Side chains at the interface of an antibody Fv and an anti-sigma factor antagonist

The starting design was an antibody Fv that sat across a loop and the neighbouring helices of its target, an anti-sigma factor antagonist from Chloroflexota.

Target: MEMKTRVVGDVHILEIAGRFDTNTVPPVAAWLEQVTAAPKARVLVNLAETTFVDSTALATLVQALKRCQQVQGDLCVCSLRRPVYMIFELTRLDKAFNIFVDEEHALQSLNS

Starting design: VH: EVTLKESGPALVKPTQTLTLTCTFSGFSLTDPTFRAGWIRQPPGKALEWLANIYVRGVKDYNPSLKNRLTISKDTSKNQVVLTMTNMDPVDTATYYCARLDNFFFDVWGQGTMVTVSS VL: DIQMTQSPSSLSASVGDRVTITCLASEDIEYFLAWYQQKPGKAPKLLIYAADFLQSGVPSRFSGSGSGTDYTLTISSLQPEDFATYYCQQSYKSPYTFGGGTKVEIK

Structure prediction before any mutation:
């Protein structure tokens, strides 16, 4: 697993490559806790290179979403590959997150 | 049960502006995952996508019609509105609104036929 | 723009037949593909989303398959209520284009 972070405007962007699972969650969770502590935290999780997610990874994202909402911010996901999309669909988490086909649409939503 | 209903004029003259409304029942436009779109179908022809509106006001327009289309929502009336300027007889079609569930239109209105006559 | 080419444009079939409809995209759309059924005078109805997920309430005789540019809708045993026009649509890149439709008629 490789994670990259960047900022576009006021949006904190996280890119996760490879498996996002119990073994790889700790550094992602730490970063999410840090950026979601700010007021009106706006976070984009780009999963374009993510090959797999498990229940621990999903729980981590849900907790980050809740933190963003508590400070009047938001967390969006984008660029889900088919295997990851299937997991979101099967868990109904596709109804919990704003999921976008690409980063451009997600950034437009977060900057609104 | 979620239902959508289009309303607007059945007849429009060339050059006039068409305004269509789509009223949602059973689903609130304040839902943080709300998405909707408009699709039209000329008589006997294929479907053509017009525009999408997303939560927080993100909008996506068919580039071939971009300068003529405006999509908006009125959360207090639970309505999505489409405005199309400079109507022409070739715009004669049935106009549908639909809810977008992620990337796919899962609930459609019954459609409203709009005739543009010279 | 991504062009969606459906084939055949029409077909005739009998109740119980296996029917296959194809949709070819001019570029890779991954899995951002839906199939809709439309009966005369009615709105389209979503059958299949994300290439092969069956929409709730749709009979299991409908299935989708494919990836990349090539997609297929299959009706395993055609029923009287399945005589309709079928459309594919890509949702990968704006404008979100539909195929030209496939009319399935009774033989």
């Amino acid at each position: 697993m490789e994670m990259k972070t960047r900022v576009v405007g006021d949006v904190h962007i996280l890119e996760i490559a490879g498996r996002f699972d119990t073994n790889t969650v700790p550094p992602v969770a730490a970063w999410l806790e840090q950026v979601t502590a700010a007021p009106k935290a706006r976070v984009l999780v780009n999963l374009a290179e993510t090959t797999f997610v498990d229940s621990t990874a999903l729980a981590t994202l849900v907790q980050a979403l809740k933190r963003c909402q508590q400070v009047q911010g938001d967390l969006c996901v984008c660029s889900l590959r088919r295997p990851v999309y299937m997991i979101f669909e099967l868990t109904r988490l596709d109804k919990a997150f704003n999921i976008f086909v690409d980063e451009e649409h997600a950034l437009q939503s977060l900057n609104s | 049960e979620v239902t959508l209903k289009e309303s607007g004029p059945a007849l429009v003259k060339p050059t006039q502006t068409l305004t269509l409304t789509c009223t949602f029942s059973g689903f609130s436009l304040t839902d943080p995952t709300f998405r909707a779109g408009w699709i039209r179908q000329p008589p006997g022809k294929a479907l053509e996508w017009l525009a999408n509106i997303y939560v927080r006001g993100v909008k996506d327009y068919n580039p071939s019609l971009k300068n003529r289309l405006t999509i908006s929502k009125d959360t207090s009336k639970n309505q999505v509105v489409l405005t199309m300027t400079n109507m022409d007889p070739v715009d004669t079609a049935t106009y549908y609104c639909a809810r977008l569930d992620n990337f796919f239109f899962d609930v459609w209105g019954q459609g409203t036929m709009v005739t543009v006559s010279s | 723009d991504i062009q969606m080419t459906q084939s055949p444009s029409s077909l005739s079939a009998s109740v119980g037949d296996r029917v296959t409809i194809t949709c070819l995209a001019s570029e890779d759309i991954e899995y951002f593909l839906a199939w809709y059924q439309q009966k005369p005078g009615k709105a389209p109805k979503l059958l299949i989303y994300a290439a092969d997920f069956l929409q709730s309430g749709v009979p299991s005789r409908f299935s989708g398959s494919g990836s990349g540019t090539d997609y297929t809708l299959t009706i395993s045993s055609l029923q009287p209520e399945d005589f309709a026009t079928y459309y594919c649509q890509q949702s990968y890149k704006s404008p979100y284009t539909f195929g030209g439709g496939t009319k399935v008629e009774i033989k």

All structures and outcomes here came from comparing computed predictions, not from measurement. Residues are numbered sequentially along each chain, not by an antibody scheme.

Heavy-chain Phe103 lay against target loop residues Ile99, Phe100 and Val101, with heavy-chain Arg35 and light-chain Phe32 meeting the same stretch. To one side, light-chain aromatic rings covered target Tyr85, Met86 and Glu89. To the other, CDR-H2 reached target Asp74 and the helix bearing His105.

Trial 1 changed heavy-chain Tyr54 to Arg and Arg56 to Thr. Next to the starting design, the initial baseline, this variant was predicted to bind far worse. Tyr54 had rested on target His105, while Arg56 had formed a salt bridge with target Asp74. The variant could not be placed reliably, so losing the ring, the charge pair or both may have been responsible. The baseline stayed.

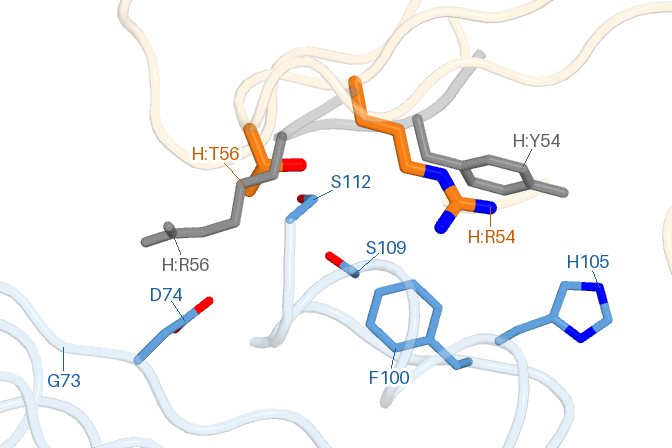
Heavy-chain Tyr54 to Arg and Arg56 to Thr, with old side chains gray, new ones orange, and target residues including Asp74 and His105 blue. These views use one predicted model apiece and draw its polar contacts as dashes; the description keeps to bonds found in a majority of the models.

Trial 2 changed heavy-chain Asp101 to Tyr and Phe103 to Val, and the call was far worse predicted binding. Asp101 had paired with target Lys95, though close to the like charge of target Asp94, and Phe103 had covered the target's hydrophobic loop. No dependable pose emerged. Removing a salt bridge and shrinking a nonpolar contact were both plausible costs, and neither edit was kept.

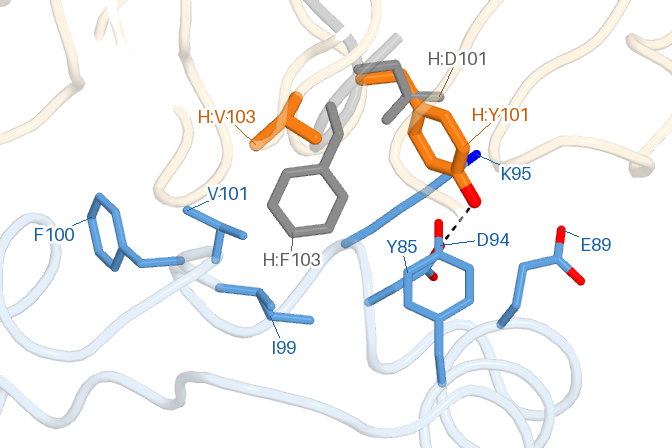
Heavy-chain Asp101 to Tyr and Phe103 to Val, with target Asp94, Lys95 and Ile99 through Val101.

Trial 3 changed light-chain Tyr31 to Lys. The bottom line was much poorer computed binding, and the edit was dropped. The tyrosine had hydrogen-bonded to the backbone of target Leu80 and lain against target Leu80, Arg81, Arg82 and Tyr85. The new arrangement was uncertain, but a flexible, positive side chain probably substituted poorly for a ring beside arginines.

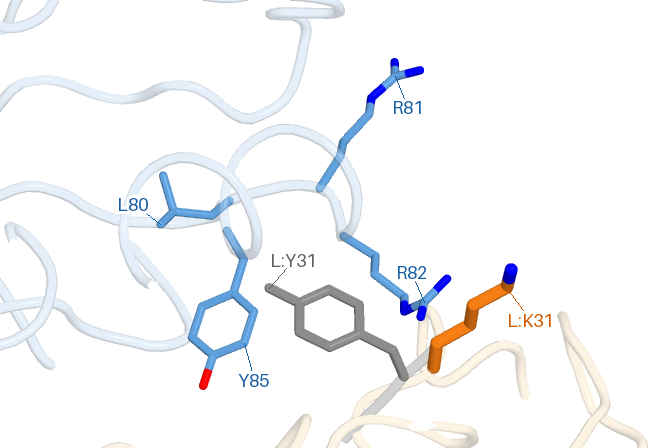
Light-chain Tyr31 to Lys, with target Leu80, Arg81, Arg82 and Tyr85.

Trial 4, heavy-chain Phe103 to Leu, was worth a look because it greatly impaired predicted binding. Leucine preserved the hydrophobic character facing target Ile99, Phe100 and Val101, yet the complex could not be modelled with confidence. This suggested that the site needed more than a greasy side chain, perhaps the breadth of a flat ring. Phe103 stayed.

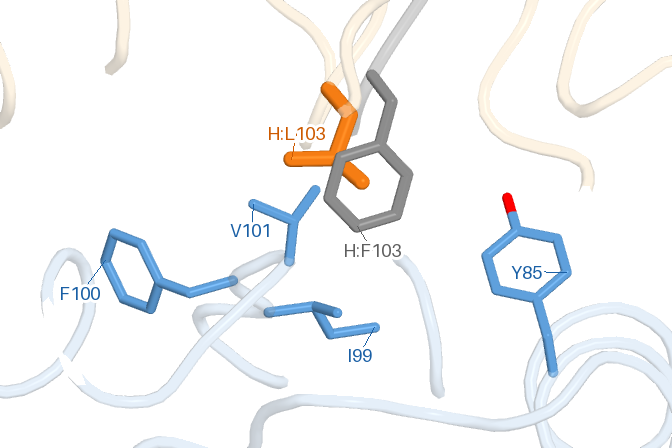
Heavy-chain Phe103 to Leu, with target Tyr85, Ile99, Phe100 and Val101.

Trial 5 changed heavy-chain Thr33 to Arg and light-chain Ser94 to Glu. Carrying both, the binder formed a far stronger modelled interaction than the baseline. Thr33 had only grazed target Lys95, whereas Arg33 lay along target Lys95 through Phe97 and hydrogen-bonded to the backbone of target Asp94, Lys95 and Phe97. Arginine's long reach and hydrogen-bond donors suit exposed backbone carbonyls. Ser94 had lacked a steady partner, while Glu94 touched and hydrogen-bonded to target His105.

Elsewhere, heavy-chain Arg35 gained contacts with target Asn98 and Phe100. The gains apparently outweighed the costs, among them heavy-chain Arg56 trading its salt bridge for a place near the like charge of target Arg42. Neither edit could be credited alone, and both entered the baseline.

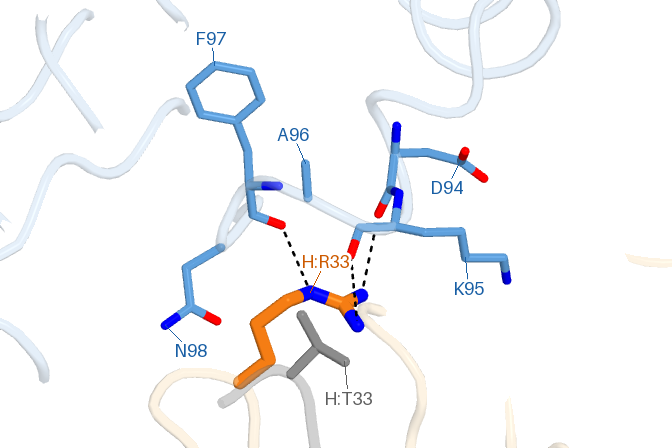
Heavy-chain Thr33 to Arg, with target Asp94 through Asn98.

Trial 6 changed heavy-chain Phe103 to His. Compared with the new baseline, it was expected to bind about equally well. Histidine remained against target Ile99 and Phe100, gave up target Val101, and added a hydrogen bond to the Ile99 backbone. Set beside leucine, this suggested that a flat aromatic shape mattered more than hydrophobicity alone. The baseline kept phenylalanine.

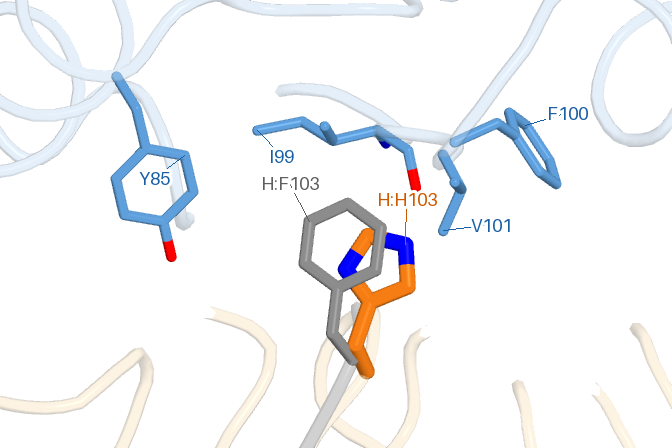
Heavy-chain Phe103 to His, with target Ile99, Phe100 and Val101.

Trial 7 changed heavy-chain Arg56 to Leu and light-chain Tyr31 to Thr, and the computed verdict was far worse binding. Despite its proximity to target Arg42, Arg56 had hydrogen-bonded to the backbone of target Ser109 and Ser112, which a leucine side chain cannot do. Threonine was probably too short to replace Tyr31 against target Leu80, Arg82 and Tyr85. No trustworthy pose resulted, either edit could have been at fault, and both were dropped.

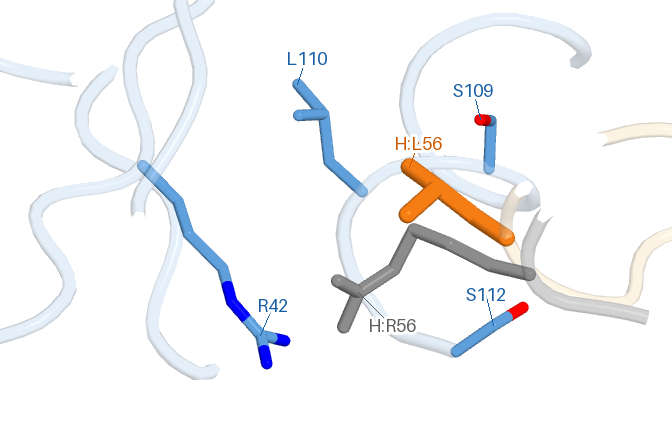
Heavy-chain Arg56 to Leu, laid onto the earlier design's pose, with target Arg42, Ser109, Leu110 and Ser112.

Trial 8 changed heavy-chain Arg35 to Val and light-chain Phe32 to Leu. The upshot was much poorer predicted binding. Arg35 had hydrogen-bonded to target Asn98 and the backbone of target Ile99 while leaning on target Phe100; valine made no lasting contact. Heavy-chain Arg33 also lost its hold on target Phe97. Because Leu32 still met target Val101, the missing arginine seemed the likelier cause, though it was not tested alone. The baseline stood.

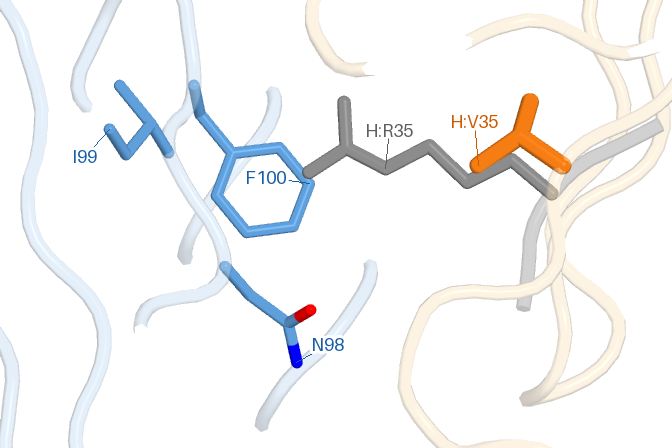
Heavy-chain Arg35 to Val, with target Asn98, Ile99 and Phe100.

Trial 9, light-chain Tyr31 to Asp, merited attention because it sharply impaired modelled binding. A negative charge might have seemed suited to target Arg81 and Arg82, but the variant had no reliable placement. With lysine and aspartate both faring badly, the position probably depended on tyrosine's ring and its reach to the backbone of target Leu80 more than on charge. Tyr31 stayed.

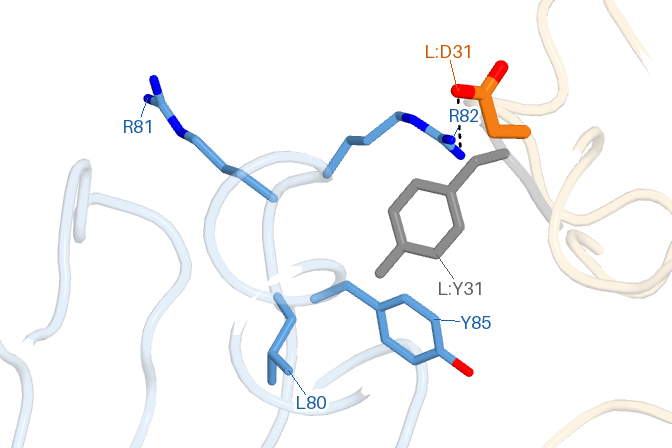
Light-chain Tyr31 to Asp, with target Leu80, Arg81, Arg82 and Tyr85.

Trial 10 changed heavy-chain Phe103 to Thr. With this edit, the predicted interaction was far weaker than the baseline's. Threonine merely brushed target Val101, and heavy-chain Arg33, Arg35 and Asn102 lost contacts with target Phe97, Asn98 and Ile99, respectively. The ring therefore appeared to help seat its neighbours as well as cover the loop, and it was retained.

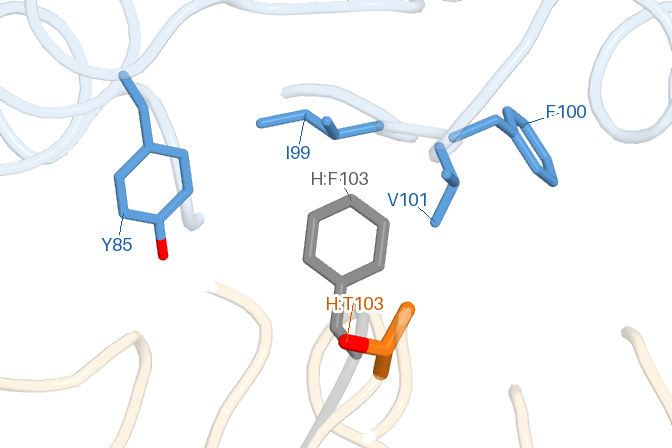
Heavy-chain Phe103 to Thr, with target Ile99, Phe100 and Val101.

Trial 11 changed heavy-chain Asp60 to Asn and light-chain Tyr92 to Phe; the binder was predicted to bind much as before. Asp60 had scarcely reached target His105 and Gln108, and Asn60 found no steady partner. Phe92 lay on target Val101 just as the tyrosine had. Neither the charge nor the hydroxyl seemed to contribute much, and the baseline was unchanged.

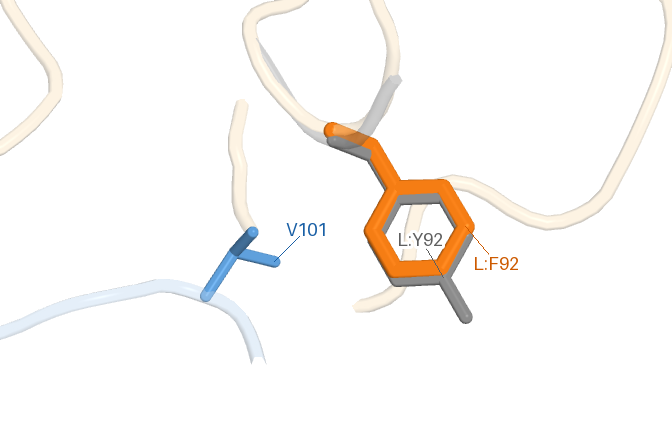
Light-chain Tyr92 to Phe, with target Val101.

Trial 12 changed heavy-chain Asp60 to Phe. Next to the baseline, this variant was predicted to bind better. Phenylalanine settled against target His105, where aspartate had made only glancing contact. The larger ring plausibly filled a gap that aspartate and asparagine left open. That apparently outweighed the contacts lost between heavy-chain Arg33 and the backbone of target Lys95, and between heavy-chain Asn102 and target Ile99. Phe60 joined the baseline.

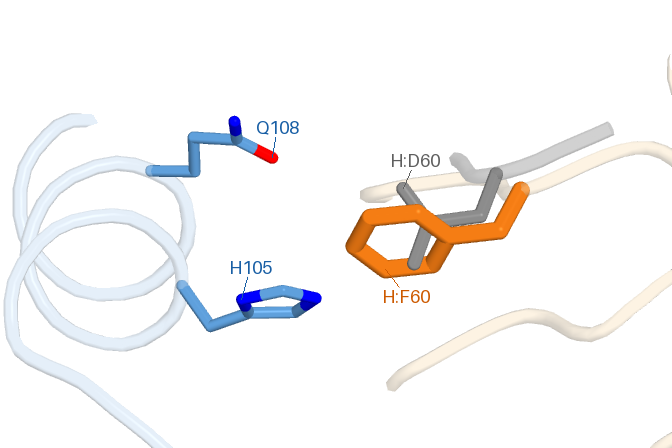
Heavy-chain Asp60 to Phe, with target His105 and Gln108.

Trial 13 changed heavy-chain Pro32 to Arg and Val58 to Ala, and the call was better computed binding. Arg32 preserved proline's backbone hydrogen bond to target Asn98. It also reached target Leu65 and Gln69, formed a salt bridge with target Asp74, and hydrogen-bonded to the backbone of target Ala96. Ala58 touched target Gln108 as valine had, and the contacts lost in trial 12 returned. Arginine offered the more evident explanation, but the edits came together and both were carried forward.

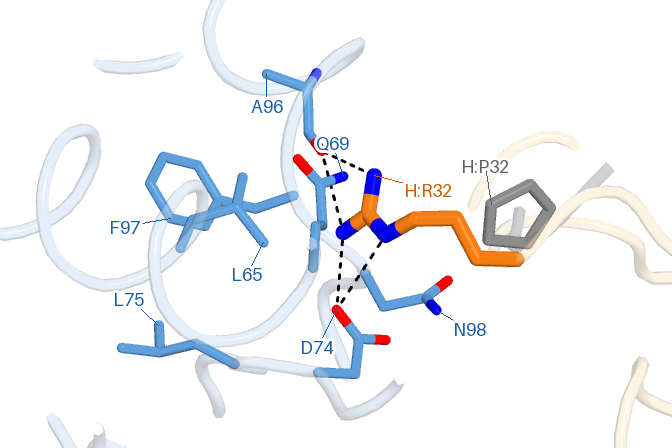
Heavy-chain Pro32 to Arg, with target Leu65, Gln69, Asp74, Ala96 and Asn98.

Trial 14 changed light-chain Tyr92 to Leu. The bottom line was essentially unaffected predicted binding. Leucine only skimmed target Val101, and some heavy-chain contacts lapsed, including that of Arg32 with target Leu65. The ring at this position thus seemed dispensable, although the baseline kept it.

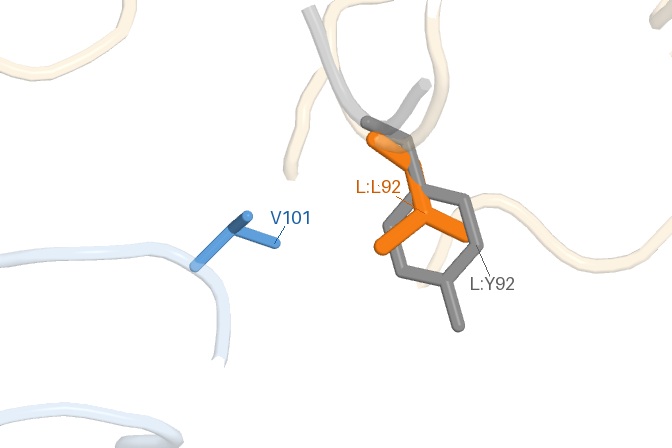
Light-chain Tyr92 to Leu, with target Val101.

Trial 15, heavy-chain Arg32 to Val with Ala58 to Tyr, was instructive because it impaired predicted binding. Val32 retained only the backbone hydrogen bond to target Asn98, giving up the salt bridge and arginine's other contacts. Tyr58 added a hydrogen bond to target Gln108, while heavy-chain Phe60 lost touch with that residue. The result fitted a useful role for Arg32, though a cost from the bulkier Tyr58 remained possible. Neither edit was kept.

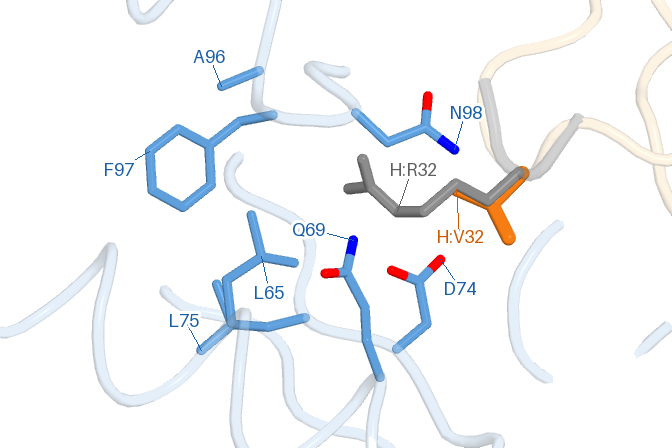
Heavy-chain Arg32 to Val, with target Leu65, Gln69, Asp74, Ala96 and Asn98.

Trial 16 changed light-chain Phe32 to Tyr and Glu94 to Leu. Carrying these edits, the binder formed a modelled interaction that roughly matched the baseline's. Tyr32 still rested on target Val101, while Leu94 lost the hydrogen bond to target His105 and hardly reached it. Heavy-chain Arg56 gained contact with target Arg42. Either the glutamate's bond mattered little or other changes offset its loss; the contacts did not settle which. The baseline stayed.

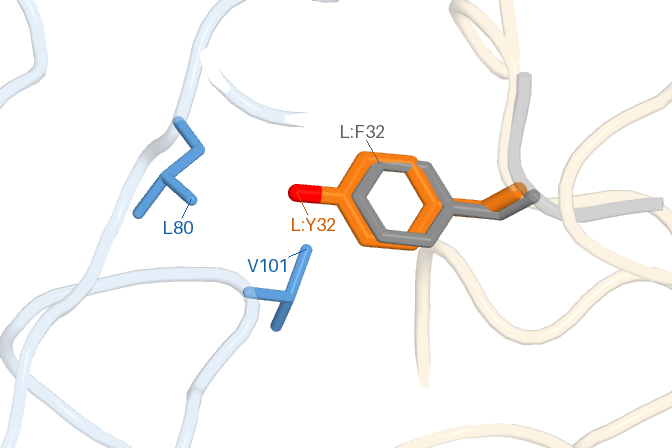
Light-chain Phe32 to Tyr, with target Leu80 and Val101.

The best design overall was that of trial 13, carrying heavy-chain Arg32, Arg33, Ala58 and Phe60 and light-chain Glu94. Its interface was modelled confidently, and it was predicted to bind far better than the start.

Final design: VH: EVTLKESGPALVKPTQTLTLTCTFSGFSLTDRRFRAGWIRQPPGKALEWLANIYVRGAKFYNPSLKNRLTISKDTSKNQVVLTMTNMDPVDTATYYCARLDNFFFDVWGQGTMVTVSS VL: DIQMTQSPSSLSASVGDRVTITCLASEDIEYFLAWYQQKPGKAPKLLIYAADFLQSGVPSRFSGSGSGTDYTLTISSLQPEDFATYYCQQSYKEPYTFGGGTKVEIK

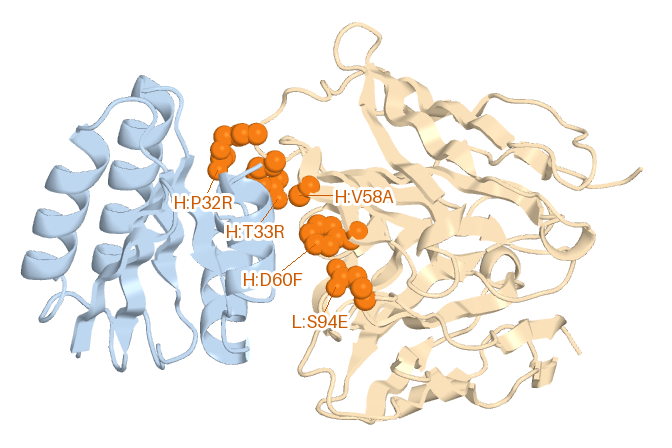
The whole final complex, with the target pale blue, the binder pale orange, and side chains that differ from the start as orange spheres.

Against this target, the predictions favored a binder that gripped the stretch from target Asp94 to Val101. Arginines at heavy-chain 32, 33 and 35 supplied hydrogen bonds to its backbone, with Arg32 also pairing with target Asp74, although each was varied only alongside another edit. Single edits supported rings at three positions: phenylalanine or histidine at heavy-chain 103 over the loop, tyrosine at light-chain 31 beside target Arg82 and Tyr85, and phenylalanine at heavy-chain 60 against target His105.

The predictions tolerated phenylalanine or leucine at light-chain 92, and tyrosine at light-chain 32 together with leucine at light-chain 94. They disfavored non-aromatic side chains at heavy-chain 103, either charge at light-chain 31, and the paired edits that shortened heavy-chain Arg32, Arg35 or Arg56.